Engineer: An arginine sits on a helix beside a greasy patch of our target, a STAS domain-containing protein from Cerasicoccus.

The target reads: MSTEHFTVQDLENGRLILLQGQLHAAACGSMNDDLLAVCEETDGPVTFDLGGVSFVASSFLRTVLTVNRAKARDAGFAIINVQPEVKKVFKMAGLWDALGMSKTN

The starting minibinder, our first template, reads: SNAEVREILKEALEDFEKLAELVKELLTSHEDKVAFFKWFILEVFGESSGFSIEFRRRLMDALDEFENREITYDEFIEKLKEAFEDEIEALQ

Modelled complex:
């Protein structure tokens, strides 16, 4: 599945989701349901590649937390390639270490 | 406009219970919970948001009570929900 804001790559085990753009409230409104559905359909681990993402709103963080709860303890969930300004958001929100992002970035 | 602000609050209220539960489960330390909601309130309801100073003060006062351990996490979440509901009512 591909949308304006993300592309899904099937891996031998799990999926890589490449997100892109400025994930402000409007972008999240159009993409979050599709993104959650892809994650829920995936039997294996899910990785979010944020290399193309320059901004995130709170609704994106809620989606990340939802996927993390669903995937992290069983199949796996990782976030990679986080840009400096987005890293600041995750750190300011207190999520950087809790989401394991210090280990994957 | 009042209609736009009211819709933002309704969406925030619908998502807020899920967000609060996810934060409670993920962020086990008091300090991390405080940091998250300080960022959340300032990002979502900050000066550029169009919300009144009285509403924003109410949210920050609740956060200060939680930070100072004067109320529990669950009581803090209820105070925020009540503030959202009261503001929605005031904007009708």
């Amino acid at each position: 599945m591909s949308t304006e804001h993300f592309t899904v790559q099937d891996l031998e085990n799990g999926r890589l989701i490449l997100l892109q753009g400025q994930l402000h409230a409007a972008a999240c409104g159009s993409m979050n349901d599709d993104l959650l559905a892809v994650c829920e359909e995936t039997d294996g681990p899910v990785t979010f590649d944020l290399g193309g993402v320059s901004f995130v709103a709170s609704s994106f963080l809620r989606t990340v937390l939802t996927v993390n709860r669903a995937k992290a303890r069983d199949a796996g969930f990782a976030i990679i390639n986080v840009q400096p300004e987005v890293k600041k958001v995750f750190k300011m929100a207190g999520l950087w270490d809790a989401l394991g992002m210090s280990k994957t970035n | 406009s009042n209609a736009e602000v009211r819709e933002i609050l309704k969406e925030a209220l619908e998502d807020f219970e899920k967000l609060a539960e996810l934060v409670k489960e993920l962020l086990t330390s008091h300090e991390d919970k405080v940091a998250f909601f300080k960022w959340f309130i300032l990002e979502v309801f900050g000066e550029s948001s169009g919300f009144s100073i009285e509403f924003r003060r109410r949210l920050m006062d609740a956060l200060d009570e939680f930070e100072n351990r004067e109320i529990t996490y669950d009581e803090f979440i209820e105070k925020l929900k009540e503030a959202f509901e009261d503001e929605i009512e005031a904007l009708q």

Analyst: All structures and effects on binding here are computational predictions, not measurements.

Engineer: Put glutamate in place of the binder's Lys18, which has no steady contact, and isoleucine in place of Glu21, which grazes the target's Arg69. Does this design retain, exceed or fall short of the template's binding?

Analyst: It is predicted to exceed it, and becomes the template. Contacts hardly change, though Glu18 may suit the target's positively charged arginines better than lysine.

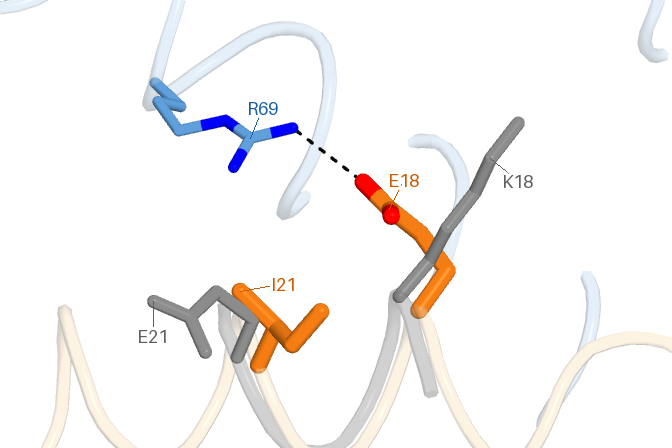
Glu18 and Ile21 near the target's Arg69, with old side chains gray, new ones orange and target residues blue. Throughout, dashed lines are the polar contacts of just the one model drawn; the description keeps to bonds found in a majority of the models.

Engineer: What is the impact of isoleucine in place of Leu22, proline in place of Val23 and valine in place of Leu27? On the target, Leu22 rests against Leu65, Thr66 and Arg69, Val23 brushes Leu65, and Leu27 meets Leu95.

Analyst: Negative, by prediction. The binder shifts, Ile22 and Val27 lose contact, and Pro23 only skims the target's Ala93. Proline may distort the first helix.

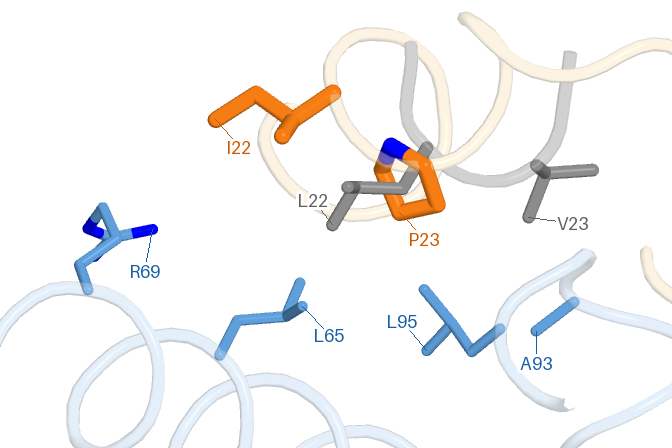
Ile22 and Pro23, with the old binder superimposed, near the target's Leu65, Arg69, Ala93 and Leu95.

Engineer: What does tyrosine in place of Leu22 do, with asparagine in place of Asp32 and proline in place of Ala35? The latter two lightly touch the target around Ala93.

Analyst: It sharply weakens predicted binding. Tyr22 keeps leucine's partners, but Asn32 loses touch and the binder's Leu26 leaves the target's Leu99. Tyrosine's bulk or proline's helix strain could be responsible.

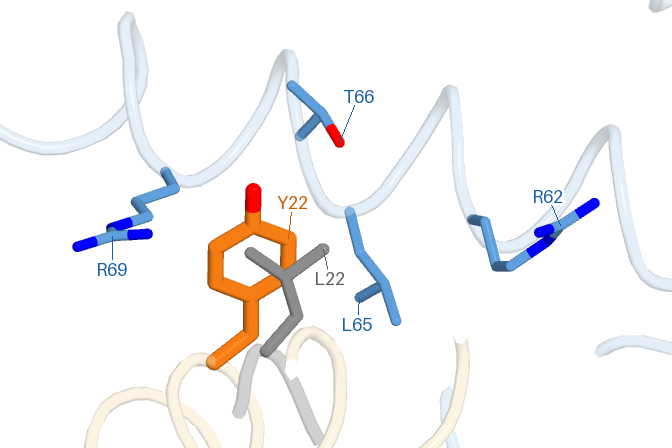
Tyr22 beside the target's Arg62, Leu65, Thr66 and Arg69.

Engineer: How is binding favourability affected by tyrosine in place of both Leu22 and Glu11, which grazes the target's Ala25?

Analyst: The computed favourability drops steeply. Tyr11 makes no steady contact. Tyr22 hydrogen-bonds to the target's Asn68 and Arg69 backbone, but the salt bridge from the binder's Glu25 to Arg69 disappears. Both Tyr22 designs suffer, suggesting the ring is too large.

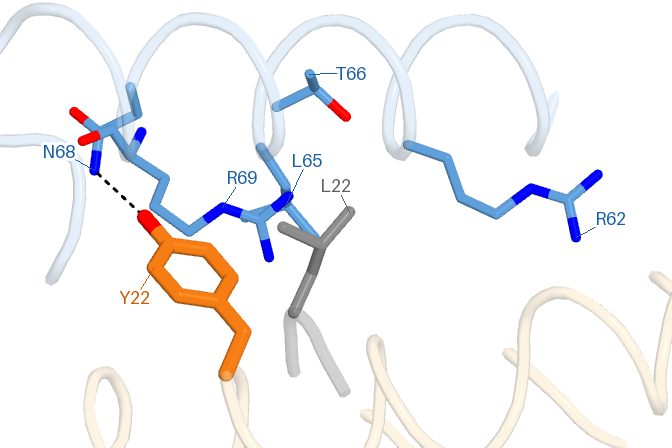
Tyr22 among the target's Arg62, Leu65, Thr66, Asn68 and Arg69.

Engineer: Take aspartate in place of that bridging Glu25, and histidine in place of Phe40, which leans on the target's Ser58. Does binding keep up?

Analyst: It falls short in the prediction. Neither replacement holds a contact. Aspartate is probably too short for the bridge, and histidine a poorer packing partner.

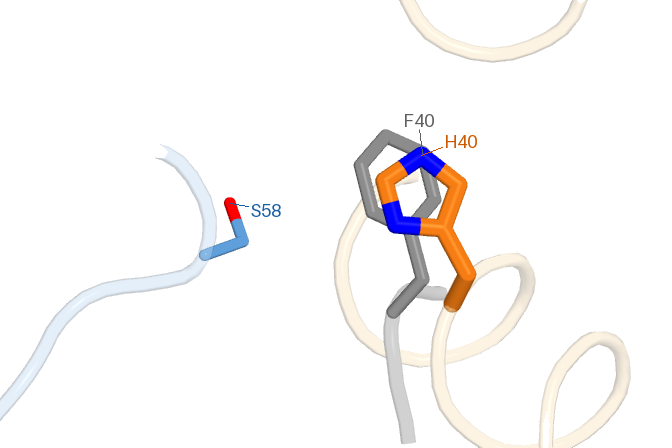
Histidine in place of Phe40, near the target's Ser58.

Engineer: How would you describe glutamate in place of both Leu27, against the target's Leu95, and Ala35, skimming its Met92, Ala93 and Gly94?

Analyst: The predicted effect is negligible, so the template stays. The binder repositions, and Glu27 loses contact while Glu35 lies against the target's Met92, possibly compensating.

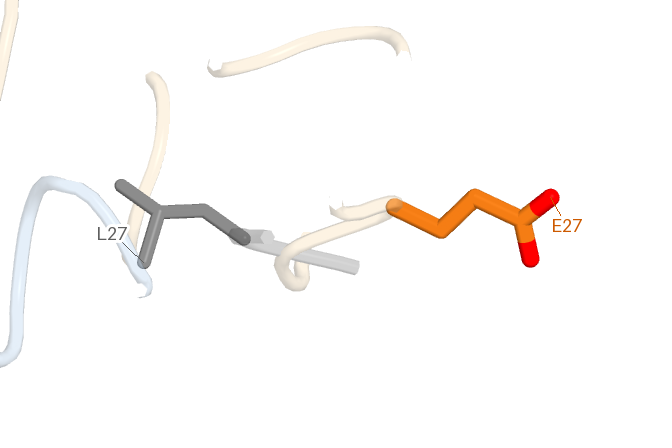
Glutamate in place of Leu27, with the old binder superimposed and no target residue near enough to draw.

Engineer: What does phenylalanine in place of both Glu18 and Trp39 do? Glu18 has no steady partner; Trp39 covers the target's Ser58, Leu61, Val89, Met92 and Ala93.

Analyst: It greatly weakens modelled binding. Phe39 keeps all but Ser58, and Phe18 settles against the target's Arg62. Losing an acid near that arginine may be the cost, though neither replacement is isolated.

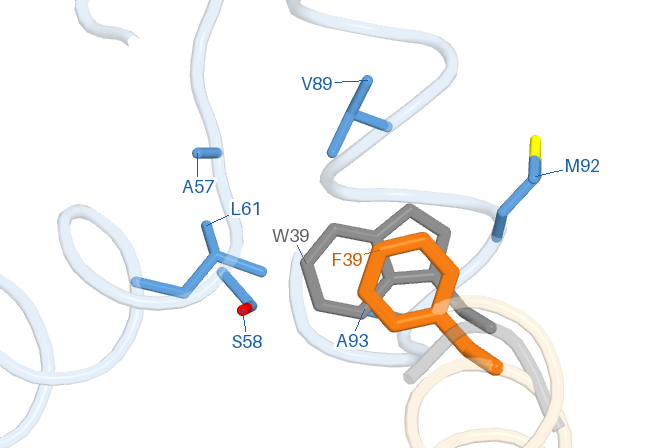
Phe39 facing the target's Ser58, Leu61, Val89, Met92 and Ala93.

Engineer: How does favourability respond to serine in place of Asp32, glutamine in place of Glu47 and glutamate in place of Ile53? Only Asp32 reaches the target, grazing Ala93 and Gly94.

Analyst: It is predicted to rise, giving a new template. Contacts at those positions are unchanged, so the cause is unclear, but the binder's Asp15 gains hydrogen bonds to the target's Ser58 and Ser59 backbone.

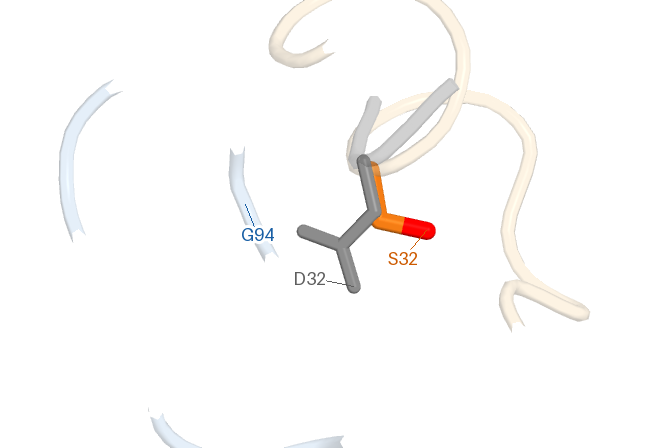
Serine in place of Asp32, beside the target's Gly94.

Engineer: Consider phenylalanine in place of Trp39, on that greasy patch, with aspartate in place of Glu43, which lacks a steady contact. How does binding compare?

Analyst: This design exceeds the template in predicted binding and succeeds it. Phe39 keeps all of tryptophan's partners. Asp43 nestles against the target's Ala57 and hydrogen-bonds to Ser58's side chain and backbone, while the binder's Asp15 gives up its recent hydrogen bonds. A short acid plausibly suits the start of that target helix, where backbone amides lie exposed.

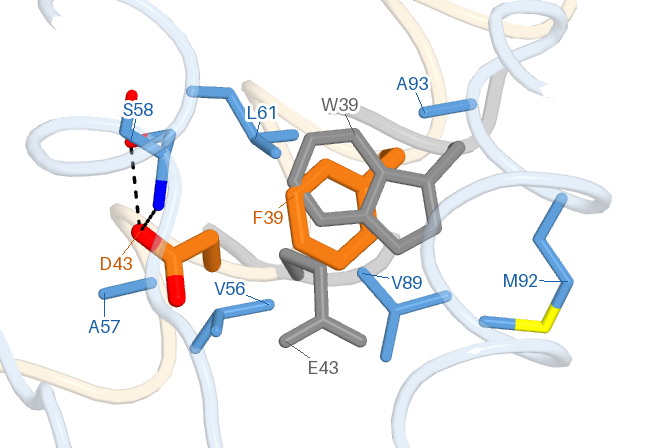
Phe39 and Asp43 by the target's Ala57, Ser58, Leu61, Val89, Met92 and Ala93.

Engineer: What is the impact of alanine in place of Leu27 and leucine in place of Phe40, giving up side chains that meet the target's Leu95 and Ser58?

Analyst: Strongly negative, as computed. Ala27 loses contact, Leu40 hardly reaches Ser58, and the binder's Asp43 slips off the target's Ala57. Since Leu27 was replaced earlier without net harm, I suspect the missing ring.

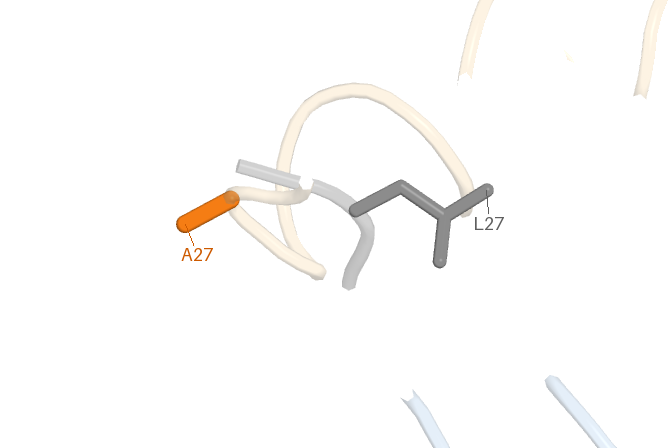
Alanine in place of Leu27, with the old binder superimposed and no target residue within drawing range.

Engineer: What do isoleucine in place of Lys10 and glycine in place of the binder's own Arg69 do? Neither original steadily touches the target.

Analyst: Nothing notable; predicted binding holds and the template stays. Both positions remain outside the interface.

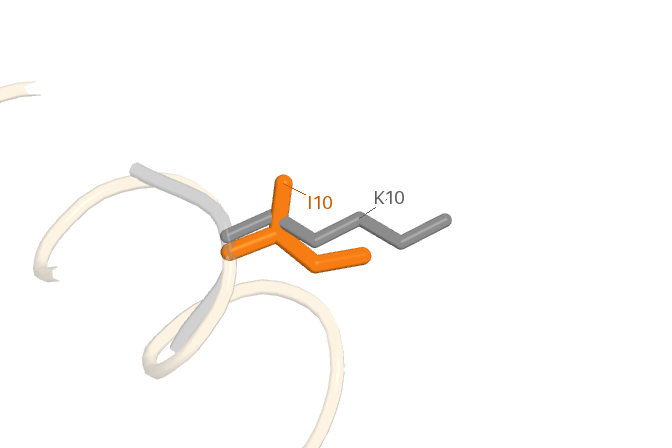
Isoleucine in place of Lys10, with no target residue close enough to show.

Engineer: How is favourability affected by alanine in place of Glu25 and glutamine in place of Asp43, the partners of the target's Arg69 and Ser58?

Analyst: It plunges in the prediction. The salt bridge and hydrogen bonds both vanish. Alanine has no charge to offer, and glutamine, like the earlier glutamate, seems too long at position 43.

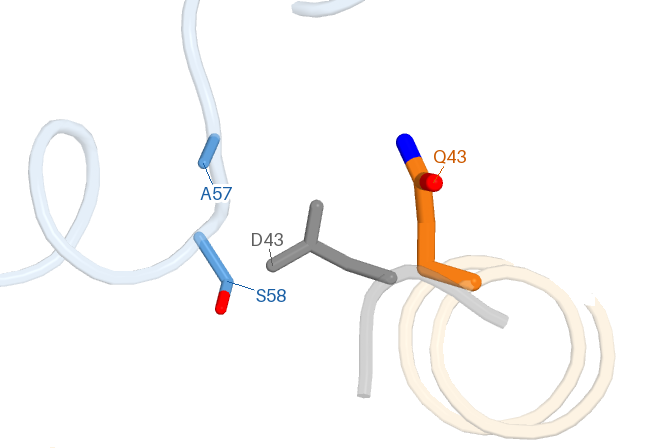
Glutamine in place of Asp43, near the target's Ala57 and Ser58.

Engineer: Take isoleucine in place of Leu26, leucine in place of Ala35 and methionine in place of Phe36. On the target, Leu26 meets Ala98 and Leu99, Ala35 brushes Met92 through Gly94, and Phe36 covers Ala93 and Leu95. Does binding match the template's?

Analyst: It is expected to fall far short. Ile26 switches to the target's Leu65 and Arg69, Leu35 presses on Ala93 and Gly94, and Met36 adds Leu61. The binder's Phe40 leaves the target's Ser58. Shape apparently matters beyond greasiness.

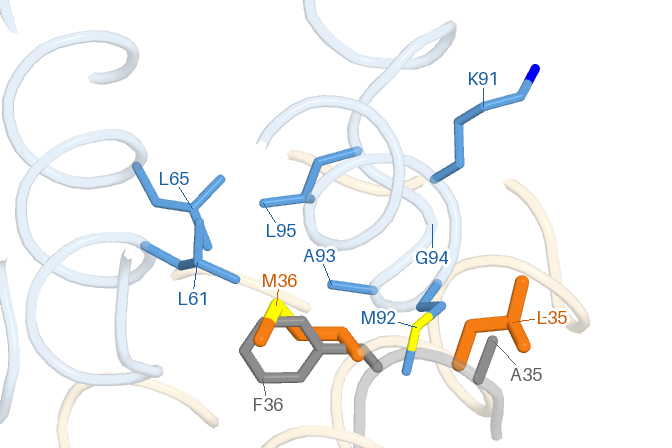
Met36 and Leu35 near the target's Leu61, Ala93, Gly94 and Leu95.

Engineer: How would you rate isoleucine in place of Leu19, alanine in place of Leu26 and valine in place of Leu27? These leucines contact the target's Arg62, Ala98 with Leu99, and Leu95, respectively.

Analyst: Very negative, by prediction. Ile19 keeps its partner, but Ala26 merely grazes the target's Leu65 and Val27 its Leu95. The smaller side chains probably leave that hydrophobic surface underfilled.

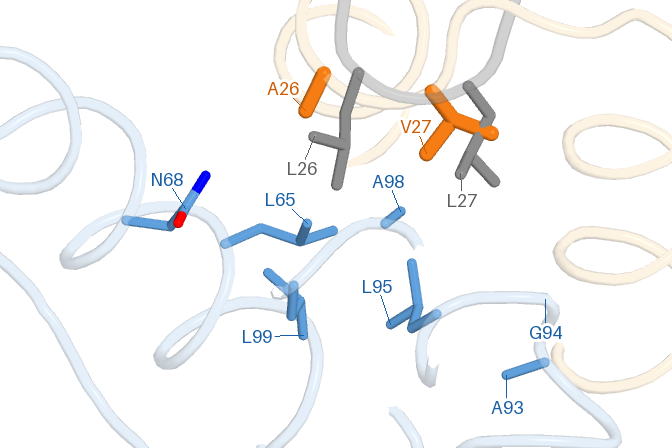
Ala26 and Val27 opposite the target's Leu65, Leu95, Ala98 and Leu99.

Engineer: What does arginine in place of both Leu42 and Phe45 do, with glutamate in place of Asp64? None has a steady target contact.

Analyst: Modelled binding is about level, and the template stands. Only Arg42 reaches the target, at Met92, apparently adding little.

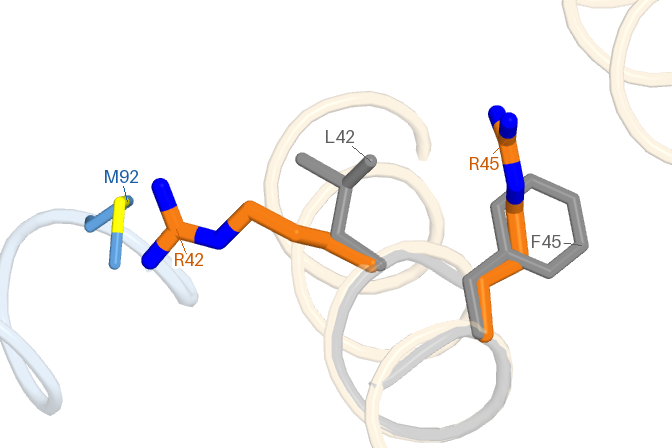
Arg42 and Arg45, with the target's Met92.

Engineer: And favourability with arginine in place of both Glu18 and Ala35? In this template Glu18 forms a salt bridge with the target's Arg62, while Ala35 still skims Met92 through Gly94.

Analyst: It goes far down, as modelled. Arg35 hydrogen-bonds to the backbone of the target's Lys91, but Arg18 sets a positive charge beside its Arg62. Repulsion replacing attraction is the likely explanation.

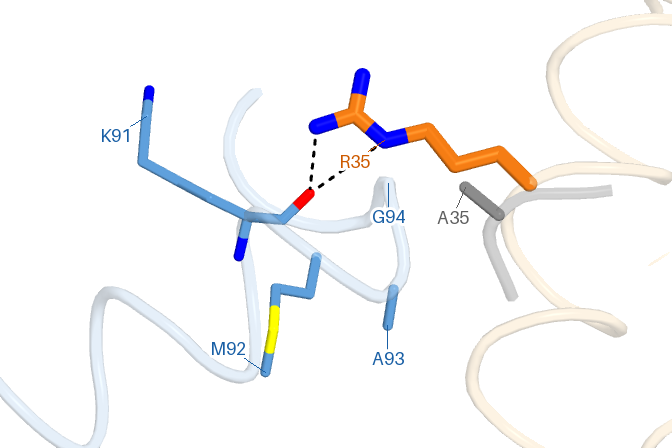
Arg35 beside the target's Lys91, Met92, Ala93 and Gly94.

Engineer: Does isoleucine in place of Lys10, with alanine in place of Gln92, alter binding? Both binder residues lack steady contacts.

Analyst: Predicted binding is retained, presumably because neither replacement engages the target. The template is unchanged.

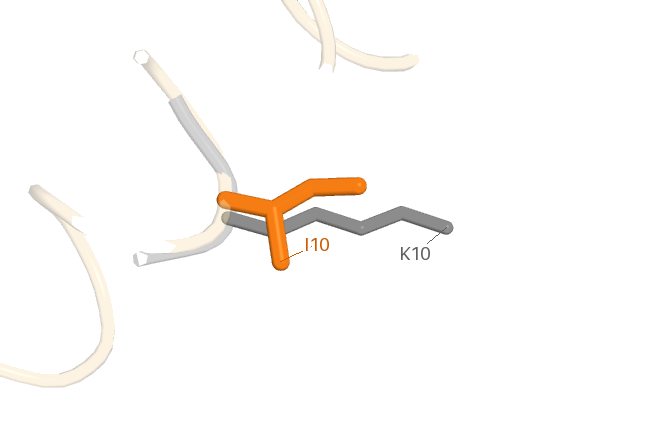
Ile10, with no target residue near enough to appear.

Engineer: Which design comes out best?

Analyst: The one carrying Glu18, Ile21, Ser32, Phe39, Asp43, Gln47 and Glu53, with a confidently modelled interface and far better predicted binding than the start.

Its sequence is: SNAEVREILKEALEDFEELAILVKELLTSHESKVAFFKFFILDVFGQSSGFSEEFRRRLMDALDEFENREITYDEFIEKLKEAFEDEIEALQ

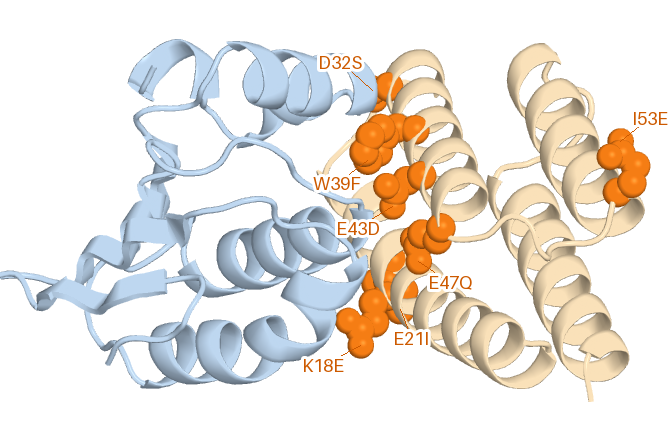
The final complex, with the target pale blue, the binder pale orange and side chains changed from the start as orange spheres.

Engineer: So what does this target want?

Analyst: The predictions favor acids around a hydrophobic centre, though replacements came in groups, so individual roles are inferred. The binder's Asp15 and Glu18 pair with the target's Arg62, Glu25 reaches its Arg69, and a short Asp43 hydrogen-bonds to its Ser58. Binder leucines at 19, 22, 26 and, less critically, 27 line the target surface from Arg62 and Leu65 to Leu95 and Leu99. Aromatic rings at binder positions 36, 39 and 40 cover the target's Ala93, Met92, Leu61 and Ser58.

In the binder, the predictions argue against losing the acid at 18, tyrosine at 22, shortening 25, lengthening 43, reshaping 26 or 40, and prolines within the contacting helices.